Side-chain preferences of a minibinder against an HTH asnC-type domain-containing protein

The binder covered a surface near the C-terminus of its target, an HTH asnC-type domain-containing protein, formed by an exposed strand edge, the helix beside it and the adjoining loops. The strand offered free backbone groups for pairing, while the helix presented a mixture of aliphatic and polar side chains.

Target sequence: MLDETDRRLLTALQKNAHLTAQELGQQLNLSSSQAGRRRQRLEADGYIRGYHARLDPVRMGLNVQGFVQVHLGTHGPEHSASFARLMATRPEIVSVWTMTGDADYLLRVYCDDLPSLNRLIHDVLLPHQAVSRVHSQIVMDQLKQDGPLPT

Starting binder sequence: GSVYELLFEEPVKVRAGSRLYRVTLRIYLETDRRTGAEAIRFTLDTERISPSGRVRKLQRLTLVGRSPEQTERALRIALEYMPSVIRSILAS

Here is the predicted structure of the unmutated complex.
């Protein structure tokens, strides 16, 4: 269970993941050892899932960000598992959600260019036996990056 | 809600073997009923038409321009994407 010191530690780490145990201790009024043990426990308990670099898509040549809604025509455990495996193979697909609305899945994708987006849809998604149709939108501007989670 | 007025529609039929596809660009004036604010909406639809005449909707790309700059970008995107769709059909 999170106490207030744990919440402050998580807030600090989301702002700067490079903080050392000493720096965390100073901010939280803890020894370096106490801060380190709390961080390690939060990692072991799964509150901290990992640490990752966040890249600039445009600098990486990923010029098209899209949201792709997939509608299944055939449902069932085997079809869902087969489609999930297909999606897992594609690095262009960075996020996948199951949806309660008209579409069965929402995908966030990054592609080099528009022909690449088309190839993902026409050569990978649409040929899958379970897929009936796809609706896509392209991000014009991303006004806010993925922000820290509230604690 | 919004009111949509169709400004432009251009269907293109593409045949790949026995399969017939229809790729259609549509452009709408979208007007917000409460504010009168205007936007330009683009849809690019891809459909497959079976030999029996049955139509299956495959893909829709939707783009909206809420400024002249965004409208120009959306049009450019639609005109770049459409040849890619047609090329994929012809290569299938």
């Amino acid at each position: 269970m999170l106490d207030e010191t744990d919440r402050r530690l998580l807030t600090a780490l989301q702002k700067n993941a490079h903080l050392t145990a000493q720096e965390l201790g100073q901010q939280l009024n803890l020894s370096s050892s106490q801060a380190g043990r709390r961080r390690q426990r939060l990692e072991a308990d799964g509150y901290i899932r990992g640490y990752h670099a966040r890249l600039d898509p445009v600098r990486m040549g990923l010029n098209v960000q899209g949201f792709v809604q997939v509608h299944l025509g055939t449902h069932g455990p085997e079809h869902s598992a087969s489609f999930a495996r297909l999606m897992a193979t594609r690095p262009e697909i960075v996020s996948v959600w199951t949806m309660t609305g008209d579409a069965d899945y929402l995908l966030r994708v990054y592609c080099d260019d528009l022909p690449s987006l088309n190839r993902l849809i026409h050569d990978v998604l649409l040929p899958h036996q379970a897929v009936s149709r796809v609706h896509s939108q392209i991000v014009m501007d991303q006004l806010k990056q993925d922000g820290p989670l509230p604690t | 809600g919004s009111v949509y007025e169709l400004l432009f529609e251009e269907p293109v039929k593409v045949r790949a073997g026995s399969r017939l596809y229809r790729v259609t660009l549509r452009i709408y004036l979208e007007t917000d009923r409460r504010t009168g604010a205007e936007a330009i909406r683009f849809t690019l639809d891809t459909e497959r038409i079976s030999p029996s005449g049955r139509v299956r909707k495959l893909q829709r790309l939707t783009l909206v321009g809420r400024s002249p700059e965004q409208t120009e970008r959306a049009l450019r995107i639609a005109l770049e994407y459409m040849p890619s769709v047609i090329r994929s059909i012809l290569a299938s």

The 92-residue minibinder laid its fourth strand along the target strand, with Leu58, Arg60 and Thr62 making backbone hydrogen bonds to target Val134 and Ser136. Its first helix, from Gln70 to Ser88, ran past target Met140, Leu114, Asn118 and His122. Throughout, residues numbered above 92 belong to the target and the others to the binder. All structures and outcomes were computed, and none was confirmed by experiment.

1. The first design combined S84L and V85R on the binder helix. Ser84 had touched target Pro115 and Asn118, with a backbone hydrogen bond to the latter, while Val85 had only grazed Asn118. Following these swaps, predicted binding was enhanced, and the design became the current lead. Leu84 lay against Leu114 as well as Pro115 and Asn118, and Arg85 reached His122 and hydrogen-bonded to it. Added nonpolar burial and the new polar contact could both have helped, although this design did not separate them.

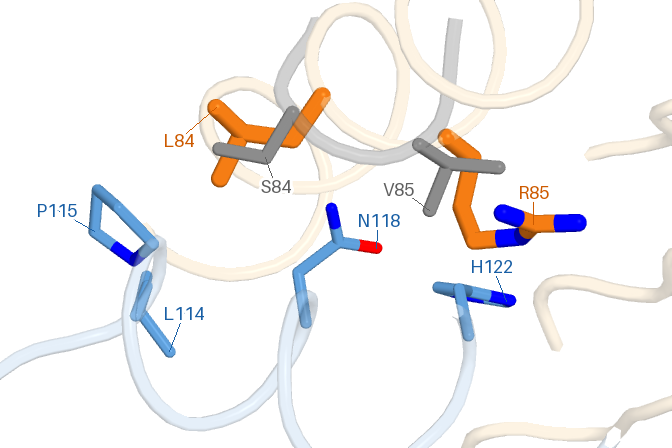
The S84L and V85R swaps beside target Leu114, Pro115, Asn118 and His122, with old side chains in gray, new ones in orange and target residues in blue. In every panel, a dashed line is a polar contact in that particular model; some don't hold up in repeat predictions, and the text doesn't count them.

2. R73D and A74L altered an earlier part of the same helix. Arg73 had rested on target Met140, hydrogen-bonded to its backbone and formed a salt bridge with Asp141, whereas Ala74 had scarcely reached Met140. As a result of the pair, modelled affinity decreased, and the lead was retained. Leu74 gained contact with Met140, but Asp73 held no lasting contact with the target. A short, acidic side chain was probably a poor substitute near Asp141, and the added leucine contact did not appear to compensate.

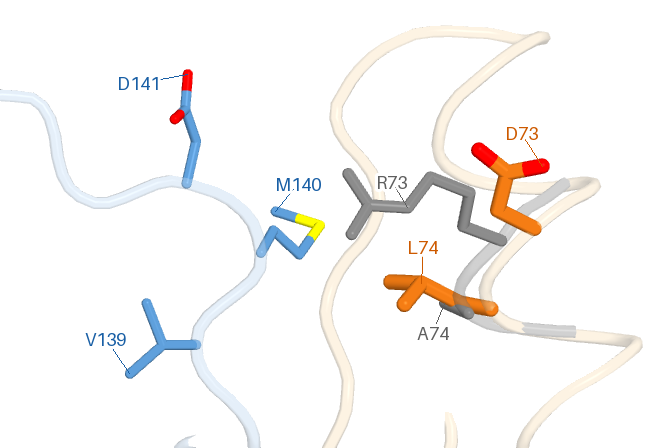
The R73D and A74L swaps beside target Val139, Met140 and Asp141.

3. The next design carried K57W on the strand, with Y81E and R85S on the helix. Lys57 had lain against the similarly charged target Arg133, Tyr81 had covered Leu114 and Asn118, and Arg85 had bonded to His122. Within the binder, these changes decreased the computed affinity for the target and were not kept. Trp57 met Leu126 and Ser132, Glu81 hydrogen-bonded to Asn118 but left Leu114, and Ser85 made only glancing contact. Losing the aromatic cover over Leu114 was a plausible cause, though no swap was isolated.

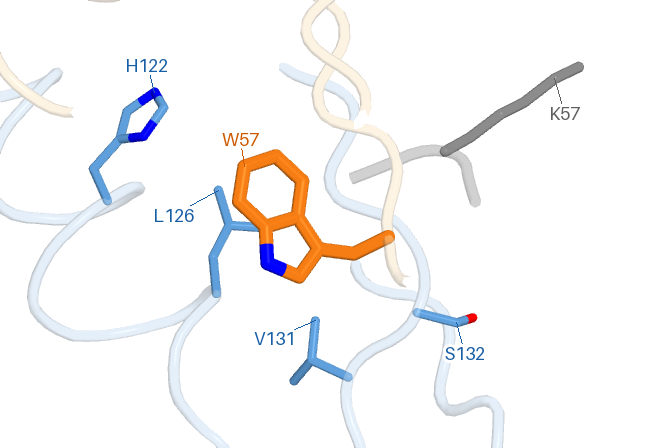
The K57W swap, with the old binder laid onto the new pose, near target His122, Leu126, Val131 and Ser132.

4. L84A shortened the binder leucine that had spanned target Leu114, Pro115 and Asn118. The variant was predicted to bind far more weakly than the current lead and was set aside. Ala84 reached only Pro115, and binder Gln59 lost its contact with Ile121. Because this swap stood alone, it suggested that the nonpolar bulk of Leu84 was important for seating the binder against the target helix.

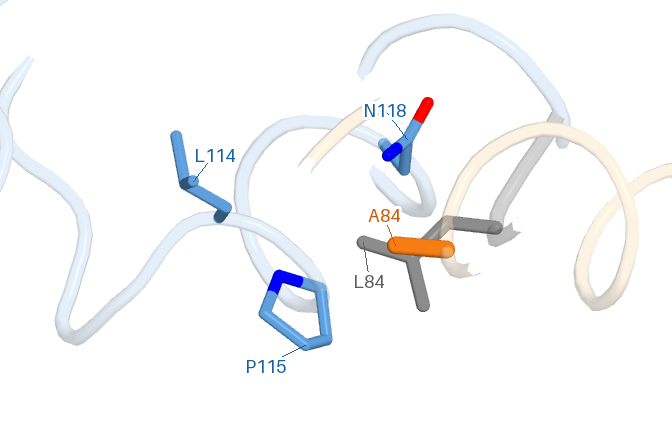
The L84A swap facing target Leu114, Pro115 and Asn118.

5. Q59F, R73I and L84Q were introduced together. Gln59 had touched target Ile121, Arg73 had engaged Met140 and Asp141, and Leu84 had covered the patch around Pro115. Following these swaps, predicted binding was greatly reduced, and the lead stood. The binder could not be placed on the target with confidence, so no new contacts could explain the result. Disturbing both ends of the helical contact at once may have been responsible, and the effect of phenylalanine itself remained unknown.

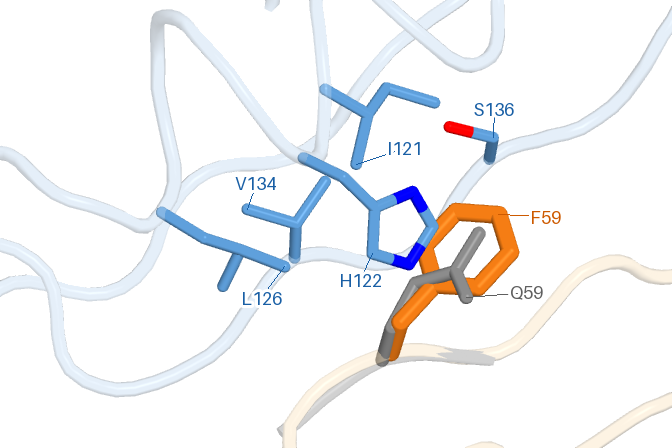
The Q59F swap with target Ile121, His122, Leu126, Val134 and Ser136.

6. Q59Y replaced only the strand glutamine that had leaned on target Ile121. As a result, modelled affinity increased, and this design became the current lead, carrying Q59Y alongside S84L and V85R. Tyr59 kept the Ile121 contact, extended over Val134 and Ser136, and hydrogen-bonded to Ser136. Tyrosine seemed well suited to this mixed site between the target helix and strand, offering a ring for the aliphatic side chains and a hydroxyl for a polar partner.

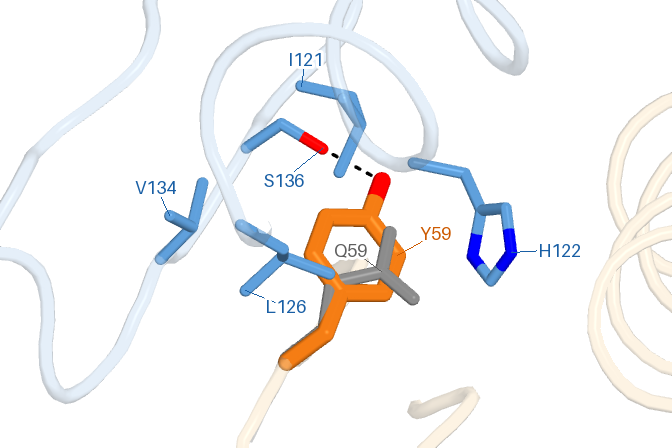
The Q59Y swap among target Ile121, His122, Leu126, Val134 and Ser136.

7. L58H was paired with S88T. Leu58 had made a backbone pairing with target Val134, and Ser88 had hydrogen-bonded to Asn118 and His122. Within the binder, these changes left predicted affinity about the same and were not adopted. His58 kept the pairing, extended it to Ser132 and touched Arg133, while Thr88 held Asn118 but released His122. Gains and losses may have cancelled, or both positions may simply have been tolerant.

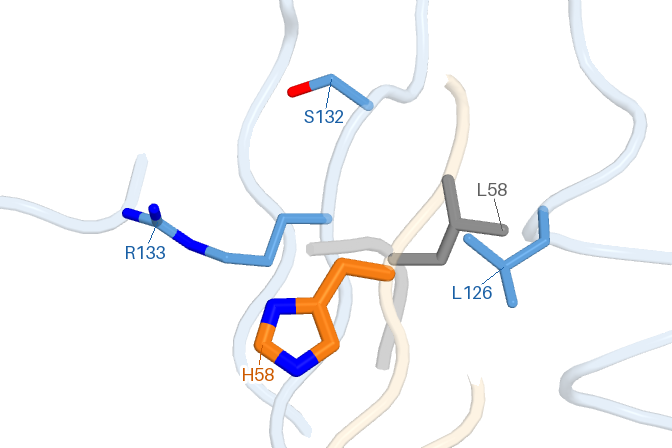
The L58H swap near target Leu126, Ser132 and Arg133.

8. R85E reversed the charge of a binder residue that, in the current lead, hydrogen-bonded to target Asn118 and His122. The variant was expected to bind on par with the lead, so arginine stayed. Glu85 bonded to the same partners and also lay against His122. Asparagine and histidine can each donate or accept hydrogen bonds, which probably explained why the sign of the charge mattered little.

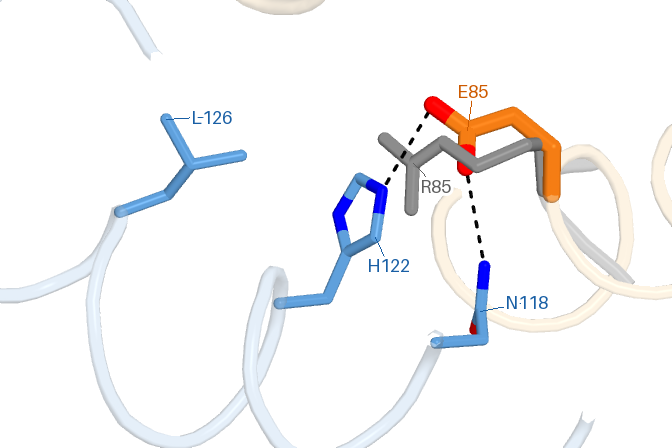
The R85E swap beside target Asn118, His122 and Leu126.

9. L84E placed a carboxylate where binder Leu84 had contacted target Leu114, Pro115 and Asn118. Following this swap, computed binding was sharply reduced, and leucine was retained. Glu84 found no stable partner, and binder Arg85 and Ser88 both lost their hydrogen bonds to Asn118. The cost of burying a charge against a largely nonpolar patch probably kept glutamate away and loosened the neighbouring contacts.

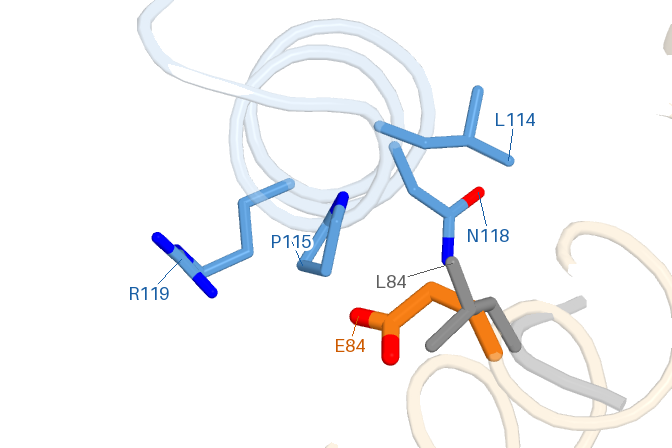
The L84E swap with target Leu114, Pro115, Asn118 and Arg119.

10. L84W substituted a large aromatic side chain for the same leucine over target Leu114, Pro115 and Asn118. As a result, predicted affinity decreased, though less severely than with alanine or glutamate, and the lead was unchanged. Trp84 touched Pro115 and made a backbone hydrogen bond to Asn118 but missed Leu114, while binder Arg85 lost its bond to His122. Hydrophobic character alone therefore seemed insufficient, with the rigid indole probably fitting less closely than leucine.

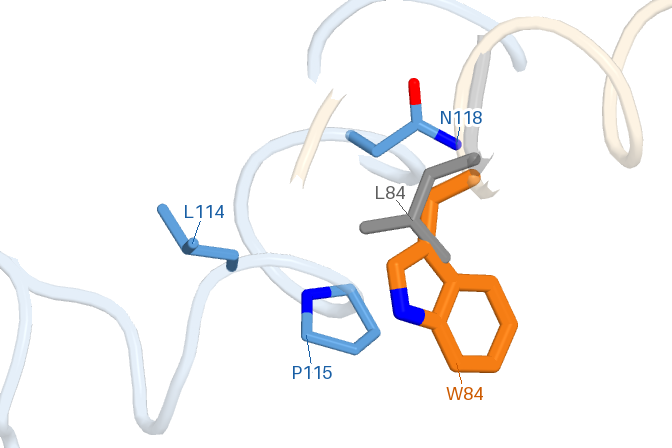
The L84W swap facing target Leu114, Pro115 and Asn118.

11. R60V, Y81M and S88N formed the next design. Arg60 had paired with the target strand and rested on His135, Tyr81 had contacted Leu114, Leu117 and Asn118, and Ser88 had bonded to Asn118 and His122. Within the binder, these changes greatly decreased modelled affinity and were discarded. Val60 preserved the contacts of arginine, but Met81 reached only Asn118, Asn88 had no persistent partner, and binder Leu84 slipped off Leu114. The helix swaps were thus the likelier cause, although their shares could not be assigned.

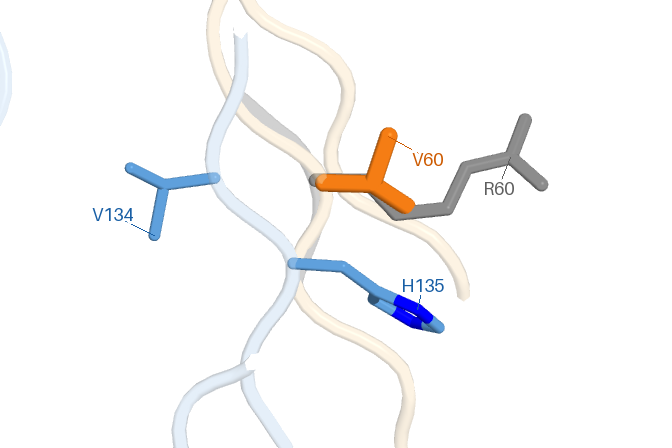
The R60V swap alongside target Val134 and His135.

12. S88I removed the hydroxyl of the binder serine that had bonded to target Asn118 and His122, adding aliphatic bulk instead. The variant was predicted to bind about as well as the current lead and was not carried forward. Ile88 settled against Asn118, Arg119 and His122 without hydrogen bonds, and binder Arg85 lost its bond to His122. Broader surface contact apparently offset the missing polar interactions.

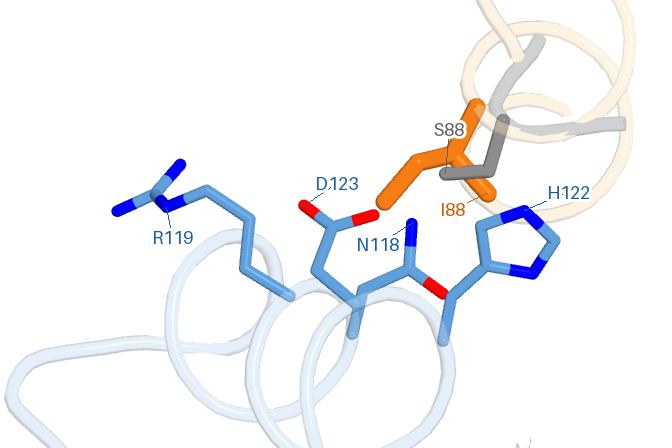
The S88I swap near target Asn118, Arg119, His122 and Asp123.

13. E10D, K57P and M82R fell on the first strand, fourth strand and first helix, respectively. Glu10 and Met82 had made no sustained target contact, and Lys57 by now only brushed Ser132 and Arg133. Following these swaps, predicted binding was enhanced, and all three entered the current lead. Pro57 rested against Arg133, while Asp10 and Arg82 remained without steady partners. Proline may have stiffened the backbone or relieved charge repulsion near Arg133, but the contacts explained little and no single swap could be credited.

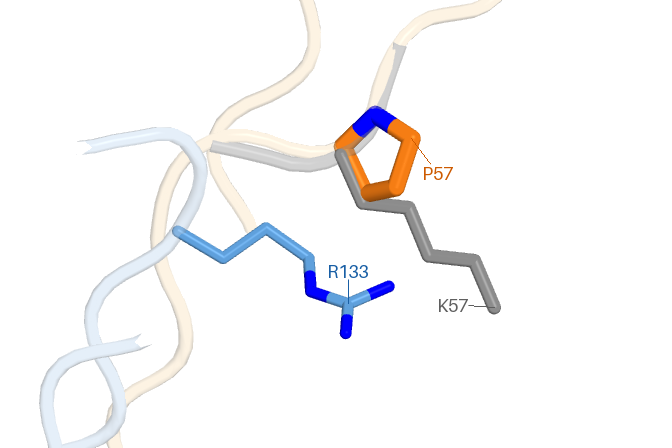
The K57P swap beside target Arg133.

14. Y59L, Y81Q and R85V were made together. Tyr59 had spanned target Ile121, Val134 and Ser136, Tyr81 had covered Leu114, Leu117 and Asn118, and Arg85 had bonded to Asn118 and His122. As a result of the swaps, computed affinity fell steeply, and the lead was kept. Leu59 retained the aliphatic contacts but lost Ser136, Gln81 merely skimmed the target, and Val85 touched His122 without a hydrogen bond. The combined loss of aromatic surface and polar bonds probably accounted for the decline.

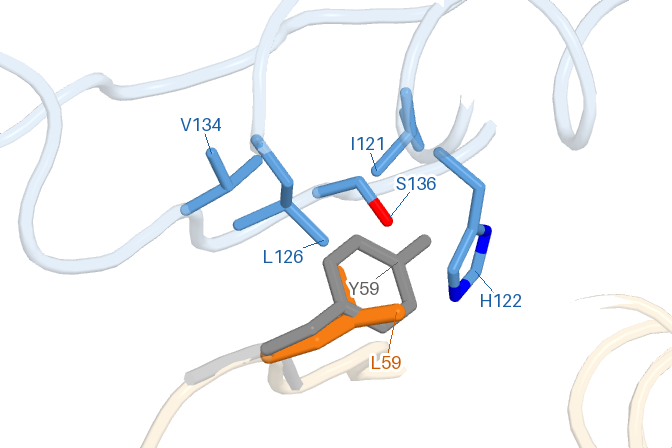
The Y59L swap among target Ile121, His122, Leu126, Val134 and Ser136.

15. L58V put a β-branched residue where binder Leu58 had paired through its backbone with target Val134. Within the binder, this change did not appreciably alter predicted affinity, and leucine remained. Val58 preserved the pairing and added a contact with Leu126. Together with the histidine design, this suggested that position 58 contributed mainly through its backbone.

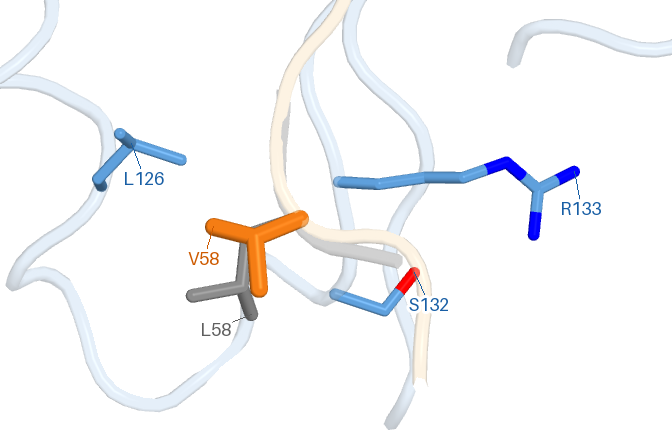
The L58V swap near target Leu126, Ser132 and Arg133.

The best design overall was design 13, which carried E10D, K57P, Q59Y, M82R, S84L and V85R. It was predicted to bind far better than the starting binder, and its interface was modelled with confidence.

Final binder sequence: GSVYELLFEDPVKVRAGSRLYRVTLRIYLETDRRTGAEAIRFTLDTERISPSGRVRPLYRLTLVGRSPEQTERALRIALEYRPLRIRSILAS

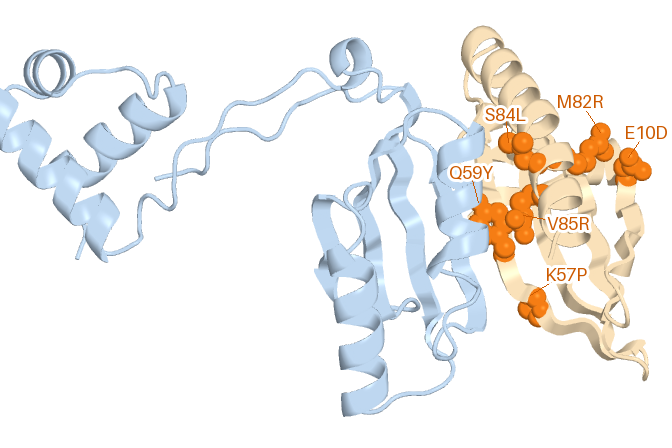
The whole final complex, with the target in pale blue, the binder in pale orange and the side chains that differ from the start as orange spheres.

Taken together, the predictions favoured a binder that paired its backbone at positions 58, 60 and 62 with the target strand while covering the nonpolar face of the target helix. The clearest preferences, each supported by swaps made alone, were for leucine at position 84 against Leu114 and Pro115, and for tyrosine over glutamine at position 59, between Ile121, Val134 and Ser136. Combined swaps gave less direct support for an aromatic residue at position 81 over Leu114 and Leu117, arginine at position 73 near Met140 and Asp141, and proline at position 57 beside Arg133.

Other positions were more permissive in the models. Position 85 accepted a long hydrogen-bonding side chain of either charge, position 88 accepted serine or isoleucine, and position 58 tolerated replacements that preserved strand pairing. The predictions disfavoured a small, acidic or oversized residue at position 84, as well as every combination that removed Tyr81 or Arg73.